Redesigning a minibinder for ferredoxin, one round at a time

The target is a ferredoxin from Volvocaceae, and the sequence shown may be one domain of it: MTGPEPMPTTATATAPTAGKAAPMGGTMARGRMRECIDNCRDCETICEETISHCLNKGGAHAQPDFVLLLADCAVICRTSARFMIHGSLHHVHTCGACAKVCDACADDCESLMGATGGGREDDIMRKCADMCRTCAKSCAKMAATAGGGSA
The binder is a 78-residue minibinder, which starts as: MDFAKEFAKAKNEKEQLKLMKKWMKYFRKKLGGDLSDEEIVALVIAIVYDAKGEEDPKDYLKEVEEITEEIRKLLKKQ

This is the structural model for those sequences.
């Protein structure tokens, strides 16, 4: 008895005509998801930069609750982007949380800008607030797409 | 309020659940009352897993899906 069996190492690399299988209903959602992914990545980056800036500046900018909020924002933005990239069904929940955390971060950034009054403020604080508002809007739209009215 | 450190100190599942309830109440108050339970759980899980670091990205995604499903079952039990 001989019994050699081929081990199918499966190599097959043909990459045929992929990509056209998507239903028509996915086009707007796919573009919105890609925009949201990009916003989340940018928001994660600016939140991390803002943490460093604020710790160096000290004072009201280095309050622990604010710095921790920026850190939480960076984390949820990163997680949301990862779930969207990997096609996880849970991106709806992370995007919903991300929108609300980003809005809270923007509120705090704007509050710190107003405290100095007049003149040019920190460009980083303004960039962070603006990016967080943009990310919050795209995440809220992404979260709404899946459920329509769930709370 | 370093929830990752508090969670790492929890000795058992009962303490972890207690911390999750505490964190859910804290975030609901801090971020506005409109967050759903699933949204708050997603946030808390993301914080805990980020603090653990990336040992294996495949396991991280799988654990989030499993924990979310378990919480969904608990919410259905009401």
């Amino acid at each position: 008895m001989t019994g050699p069996e081929p081990m199918p190492t499966t190599a097959t690399a043909t990459a045929p005509t992929a990509g056209k299988a998507a239903p028509m209903g996915g086009t707007m959602a796919r573009g919105r998801m890609r925009e949201c992914i990009d916003n989340c990545r940018d928001c994660e980056t600016i939140c991390e930069e803002t943490i460093s800036h604020c710790l160096n500046k000290g004072g009201a900018h280095a309050q622990p609750d604010f710095v921790l909020l920026l850190a939480d924002c960076a984390v949820i933005c990163r997680t949301s982007a990862r779930f969207m990239i990997h096609g996880s069904l849970h991106h709806v929940h992370t995007c919903g949380a991300c929108a609300k955390v980003c809005d809270a971060c923007a509120d705090d950034c704007e509050s710190l800008m107003g405290a100095t009054g007049g003149g040019r403020e920190d460009d980083i604080m303004r960039k962070c607030a603006d990016m967080c508002r943009t990310c919050a809007k795209s995440c809220a739209k992404m979260a709404a797409t899946a459920g329509g009215g769930s709370a | 309020m370093d929830f990752a450190k508090e969670f790492a100190k929890a000795k058992n599942e009962k303490e972890q659940l207690k911390l999750m309830k505490k964190w859910m109440k804290y975030f609901r108050k801090k971020l506005g009352g409109d967050l759903s339970d699933e949204e708050i759980v997603a946030l808390v899980i993301a914080i805990v897993y980020d603090a653990k670091g990336e040992e294996d990205p495949k396991d991280y995604l799988k654990e989030v899906e499993e924990i979310t499903e378990e919480i969904r079952k608990l919410l259905k039990k009401q």
The structures here, and the effects judged from their binding interfaces, are computed rather than measured, so whether any of these designs really binds is unknown.

Q: The first round makes A46I/D34K. Position 46 is in the binder's third helix and position 34 in the loop before it. What happens when the small alanine becomes a branched isoleucine and the acid becomes a base?

A: The pair is expected to reduce affinity sharply, so the starting design remains the best design so far. Before the change, A46 rests against the target's T79, and D34 only grazes the target's K100. Afterwards the prediction settles on no definite placement for the binder, so neither new side chain has contacts to read. Isoleucine may be too bulky for the space alanine fills, but the round cannot separate the two mutations.

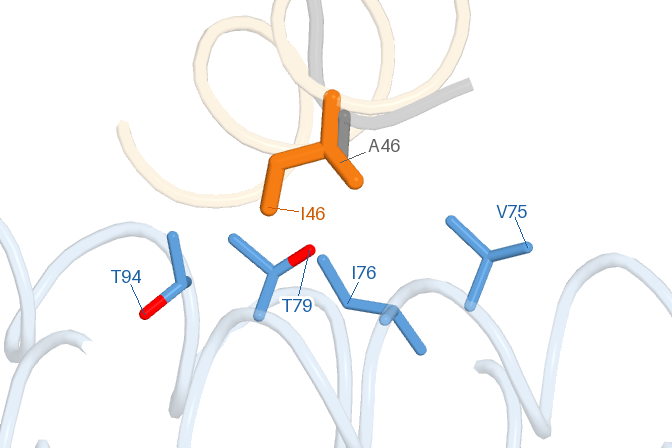
Close-up of A46I near the target's V75, I76, T79 and T94, with the variant laid onto the earlier design's pose; the old side chain is gray, the new one orange and the target's residues blue. Here and below, any dashes link polar atoms that lie close in one sampled model; the description keeps to bonds found in a majority of the models.

Q: E39 sits in the third helix. What does E39S do, trading a long acid for a short, uncharged side chain?

A: Predicted affinity stays about the same, and the mutation is not carried forward. E39 lies against the target's H93, G96 and A97 and forms a salt bridge with the target's K100. S39 gives up that salt bridge but keeps touching H93 and A97, and its side chain hydrogen-bonds to the backbone of H93. The binder's D34 also picks up a salt bridge with K100, which may make up for the lost charge.

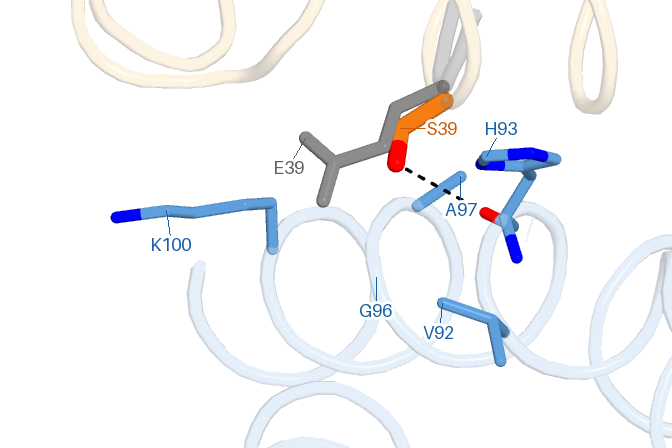
Close-up of E39S with the target's V92, H93, G96, A97 and K100.

Q: K30 is in the second helix and E38 in the third. What follows from K30L/E38R, which removes one charge and reverses another?

A: This round is expected to reduce affinity, and the best design so far is still the starting one. K30 had been lying along the target's L69, and E38 against the target's H93. With both mutations in place, the model gives no trustworthy position for the binder, so the new contacts are unknown. Reversing the charge at position 38 may be unfavorable, but leucine at 30 could equally be involved.

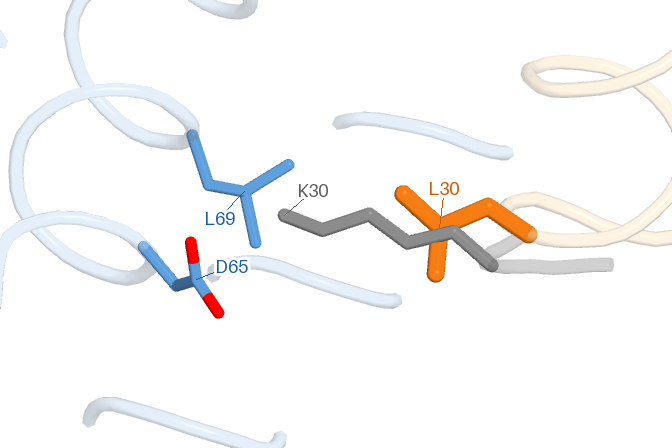
Close-up of K30L near the target's D65 and L69, with the variant laid onto the earlier design's pose.

Q: Position 34 gets lysine again, this time alongside a change in the fourth helix: D34K/L61M. How does this pair fare?

A: It is expected to leave affinity about where it was, and the starting design is kept. K34 forms a hydrogen bond to the target's K100 through its own backbone, so the lysine side chain is not what makes that contact. L61 had rested on the target's F83, while M61 rests on S88 instead. The binder's E39 now touches K100 and its A46 touches I76. Methionine is nonpolar like leucine, which may be why the swap costs little.

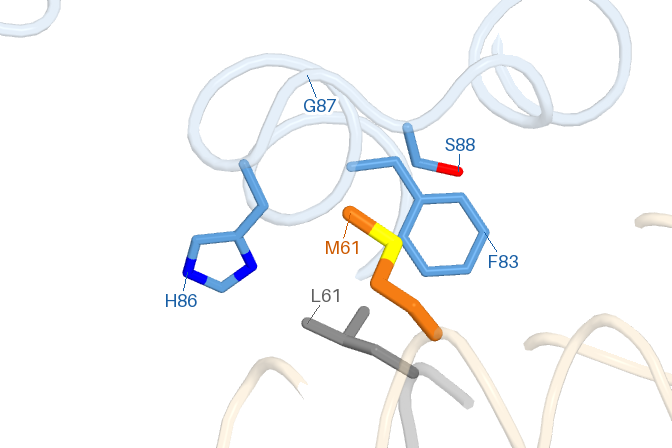
Close-up of L61M with the target's F83, H86, G87 and S88.

Q: F3 is in the first helix. What does F3H do, replacing a greasy ring with a polar one?

A: It is expected to enhance affinity, and F3H is carried forward into a new best design so far. F3 has no steady contact with the target. H3 lies against the target's L68 and hydrogen-bonds to the target's D72. Histidine's polar ring can make that bond to an acid, which phenylalanine's side chain cannot, and this probably helps. Elsewhere, Y26 now meets L68, E39 meets K100 and L43 meets A97, while L61 leaves F83.

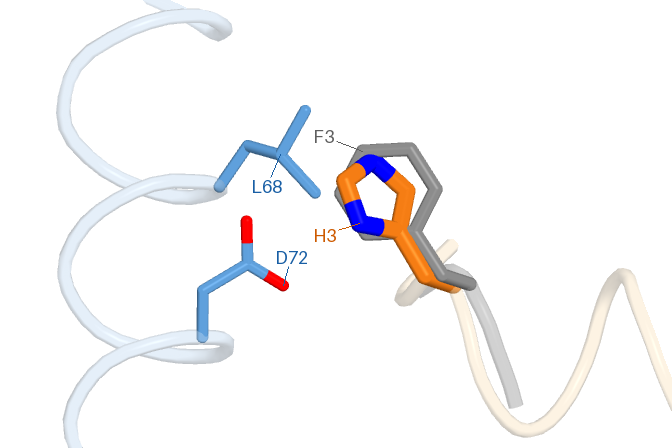
Close-up of F3H with the target's L68 and D72, the old binder laid onto the new pose.

Q: L35 is in the loop before the third helix, and L61 is in the fourth helix. What does L35Y/L61I do to the design carrying H3?

A: The pair is predicted to reduce affinity, so it is dropped. L35 packs against the target's K100. Y35 still does, and its side chain adds a hydrogen bond to K100's backbone. I61 keeps the contact with the target's S88 that L61 had. The losses are nearby: K30 comes away from L69, and L31 from V101. The larger tyrosine may disturb these neighbors, though the isoleucine cannot be ruled out.

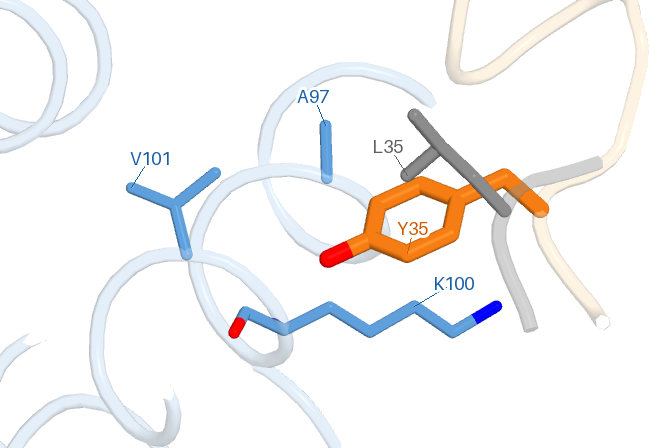
Close-up of L35Y with the target's A97, K100 and V101.

Q: Y49 faces the target from the third helix, and K30 is in the second. What is the effect of Y49W/K30T?

A: Hardly any change in affinity is expected, and the best design so far stands. Y49 hydrogen-bonds to the target's R82 and packs against it. W49 lacks that hydrogen bond but spreads over T79, R82 and F83, a trade its larger aromatic surface may explain. T30 no longer reaches L69, the residue K30 had covered.

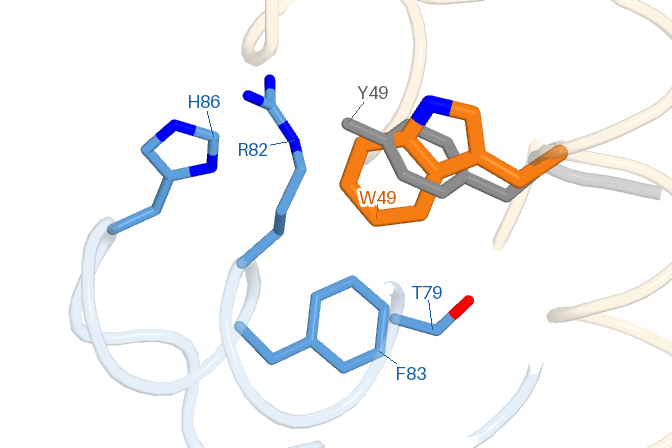
Close-up of Y49W with the target's T79, R82, F83 and H86.

Q: Y49W returns, now with D50A beside it in the third helix. What does Y49W/D50A do?

A: Affinity is expected to fall, and neither mutation is kept. W49 makes the same contacts as in the previous round. D50 had touched the target's V75 and formed a salt bridge with the target's R78, while A50 keeps only the V75 contact. Alanine has no charge to offer an arginine, so the lost salt bridge is a likely reason, although the partner mutation also differs from last time.

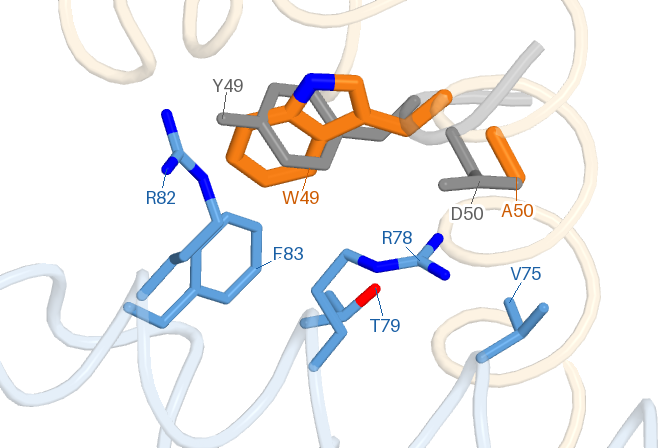
Close-up of Y49W/D50A with the target's V75, R78, T79, R82 and F83.

Q: What if position 49 becomes acidic while position 60, in the fourth helix, loses its ring, as in Y49E/Y60M?

A: This round is expected to enhance affinity, and both mutations join the best design so far. E49 has no steady contact with the target, so Y49's hydrogen bond to R82 is gone. Y60 had packed on the target's F83, and M60 covers both R82 and F83. The binder's E54 and E55 also gain backbone hydrogen bonds to R82. Methionine's flexible, nonpolar chain may suit this surface, but the two mutations are not separated here.

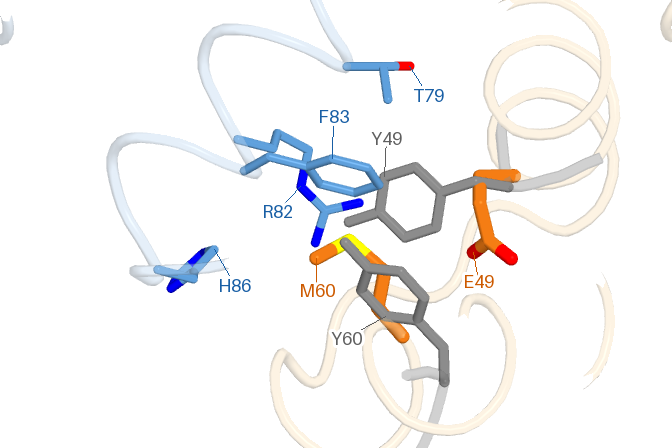
Close-up of Y49E/Y60M with the target's T79, R82, F83 and H86.

Q: E54 lies in the loop before the fourth helix, and E65 within that helix. What happens when both acids become nonpolar in E54M/E65L?

A: The change is predicted to reduce affinity, and the best design so far is unchanged. M54 keeps the backbone hydrogen bond to the target's R82, which does not depend on the side chain. E65 had packed on the target's H90 and hydrogen-bonded to it, and L65 does neither. Leucine's side chain cannot hydrogen-bond, a plausible cause. T68 also leaves H90 and I45 leaves F83, despite new contacts from A46 to V75, E49 to T79 and M60 to H86.

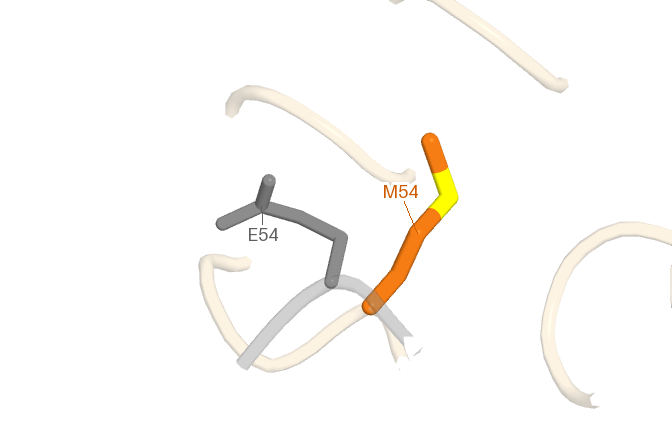
Close-up of E54M, where no target residue is close enough to be drawn.

Q: Position 3 is tried again. What does H3W do, with a larger ring in place of histidine?

A: It is expected to reduce affinity sharply, so H3 stays. W3 still packs on the target's L68 and hydrogen-bonds to D72, so its own contacts do not explain the drop. Other changes come with it: D34 loses its backbone hydrogen bond to K100, E39 leaves K100 and L43 leaves A97. Tryptophan's extra bulk may shift the binder, but that is only an inference.

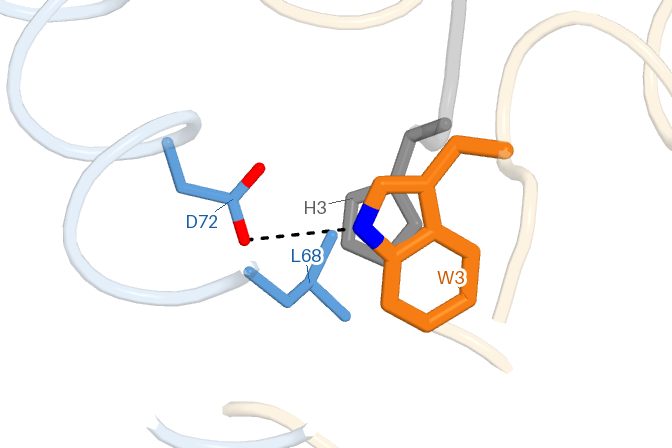
Close-up of H3W with the target's L68 and D72.

Q: D50E lengthens one acid in the third helix, and E65D shortens another in the fourth. What does D50E/E65D do?

A: The pair is expected to enhance affinity, and both mutations are carried forward. D50 packs on the target's V75. E50 does too, and adds a salt bridge with the target's R78, perhaps because its longer side chain reaches the arginine more readily. D65 keeps the hydrogen bond to H90 but not the packing E65 had there. The gain cannot be assigned to either mutation alone.

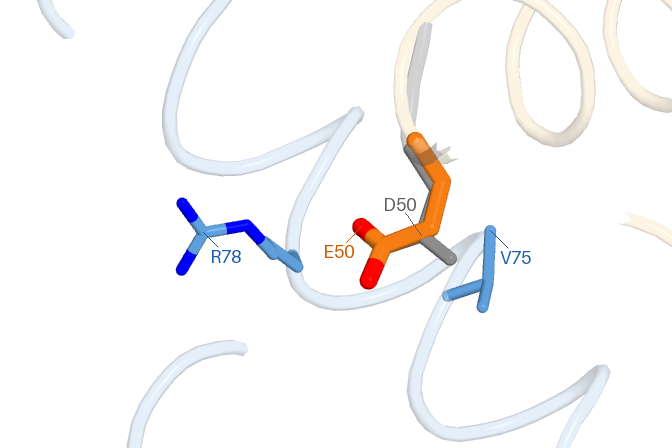
Close-up of D50E with the target's V75 and R78.

Q: P57 is in the fourth helix. What does P57D do, placing an acid near the target's R82 and H86?

A: It is predicted to reduce affinity, and the proline is retained. P57 packs on H86. D57 does as well, and it adds a hydrogen bond to H86 and a salt bridge with R82. K30 also gains a salt bridge with the target's D108, and L61 a contact with H86. The one recorded loss is E54's backbone hydrogen bond to R82. On balance, the contacts do not account for the result.

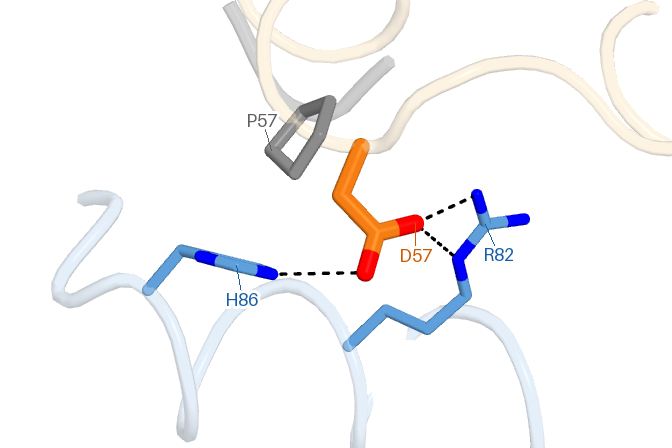
Close-up of P57D with the target's R82 and H86.

Q: Position 39 comes up again. What does E39V do, with a nonpolar side chain in place of the acid?

A: A sharp drop in affinity is expected, so E39 stays. In the best design so far, E39 touches the target's G96, A97 and K100 and forms a salt bridge with K100. V39 touches only A97. Valine's side chain can neither pair with a lysine nor hydrogen-bond as serine did, which may be why it fares worse. D34 also loses its backbone hydrogen bond to K100, though K30 gains a salt bridge with D108.

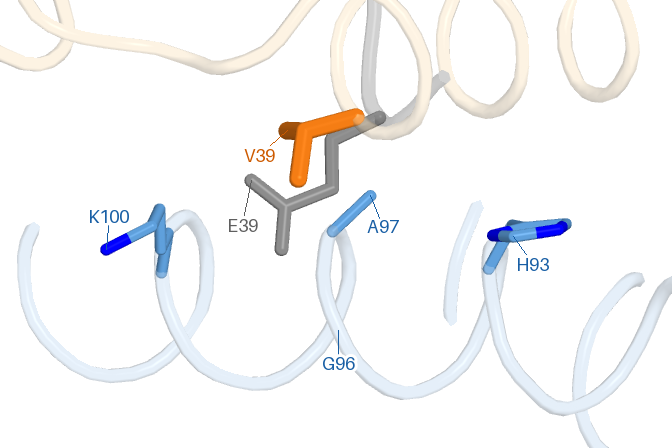
Close-up of E39V with the target's H93, G96, A97 and K100.

Q: A4 is next to H3 in the first helix. What does A4V do by adding a little nonpolar bulk?

A: It is expected to enhance affinity, and V4 becomes part of the best design so far. A4 has no steady contact with the target, and V4 makes only a faint one with V75. L61 also regains contact with S88. A slightly larger nonpolar side chain could favor V75, but such small changes explain little of the gain.

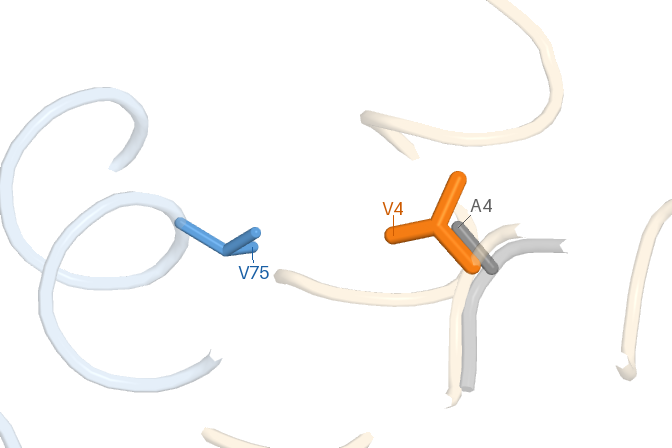
Close-up of A4V with the target's V75.

Q: F27 is in the second helix. What happens when it becomes polar while position 61 takes methionine, as in F27Q/L61M?

A: Affinity is expected to drop sharply, and both mutations are dropped. F27 packs on the target's D72, and Q27 hydrogen-bonds to it instead. M61 reaches F83 and H90 as well as S88. Yet H3 loses its hydrogen bond to D72, Y26 leaves L68 and E39 no longer packs on K100. Glutamine may compete with H3 for D72. L61M was nearly neutral alongside D34K, which points toward F27Q without proving it.

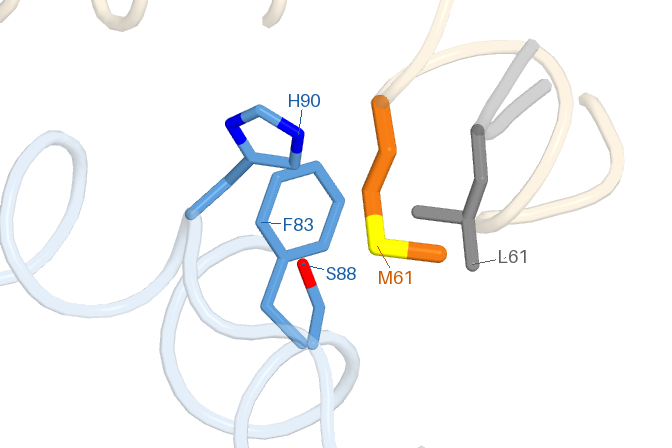
Close-up of L61M with the target's F83, S88 and H90, the old binder laid onto the new pose.

Q: What does M60E do, putting an acid in the fourth helix close to the target's R82?

A: It is predicted to reduce affinity, so M60 is kept. M60 packs on both R82 and F83. E60 forms a salt bridge with R82 but no longer covers F83. A charged side chain is a poor match for an aromatic ring, so the lost nonpolar contact probably outweighs the new charge pair.

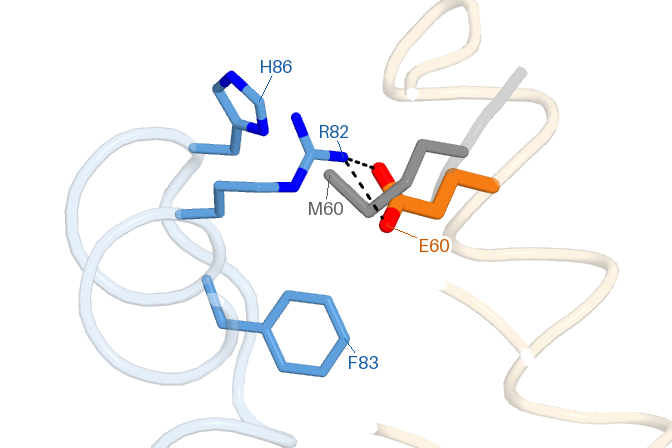
Close-up of M60E with the target's R82, F83 and H86.

Q: V4F/D34W puts large aromatic rings in the first helix and in the loop before the third. How does it fare?

A: It is expected to reduce affinity sharply, and the best design so far stands. V4 had only its faint contact with the target's V75, and D34 a backbone hydrogen bond to K100. With both rings in place, the binder's position can no longer be predicted with confidence. Added bulk may be the problem, but which ring matters more is unknown.

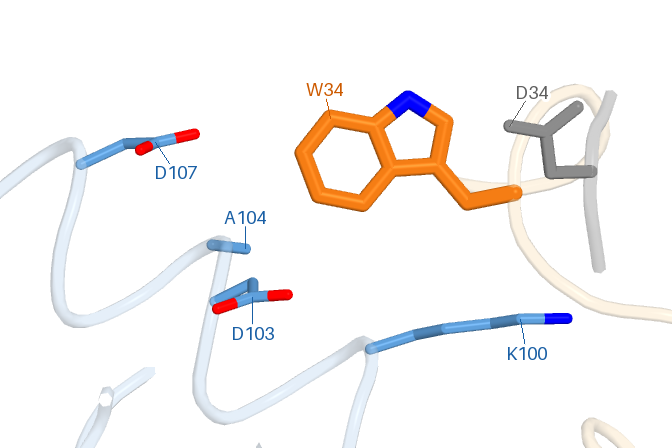
Close-up of D34W with the target's K100, D103, A104 and D107.

The best design overall carries F3H, A4V, Y49E, D50E, Y60M and E65D, and its predicted affinity is far better than the starting design's: MDHVKEFAKAKNEKEQLKLMKKWMKYFRKKLGGDLSDEEIVALVIAIVEEAKGEEDPKDMLKEVDEITEEIRKLLKKQ

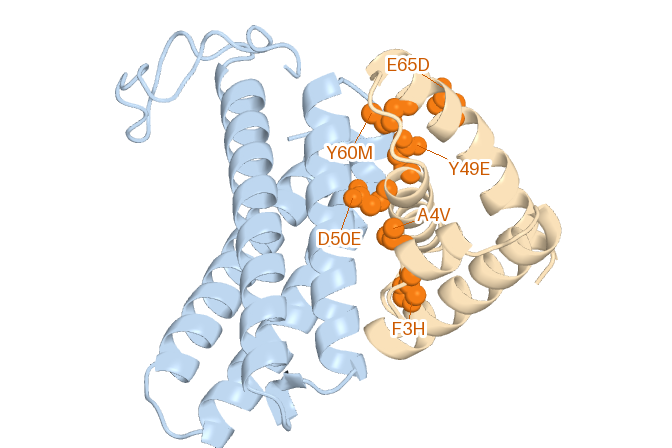
The whole final complex, with the target pale blue, the binder pale orange and the side chains that differ from the start shown as orange spheres.

What does this target want from a binder? In the first helix, the predictions favor histidine at position 3, facing the target's L68 and D72, over either phenylalanine or tryptophan. Valine at 4 is favored over alanine. In the second helix, F27 is best left aromatic, although the evidence against glutamine comes from a paired change.

In the third helix, position 39 favors an acid near K100. Serine is tolerated in one setting, but valine is strongly disfavored. Position 50 also appears to want an acid, preferably glutamate, to meet R78, though each test there had a partner. Position 49 looks less demanding.

In the fourth helix, position 60 favors a nonpolar side chain that covers F83, and a salt bridge with R82 does not make up for losing it. Position 65 seems to need a side chain that can hydrogen-bond to H90, and proline is favored over aspartate at 57.

The predictions advise against trading nonpolar cover for charge at position 60, and against tryptophan at position 3. They also give reason for caution about extra bulk at positions 34, 35 and 46, where paired changes leave the cause open. A new contact is not enough by itself: several mutations gain one and are still expected to weaken binding.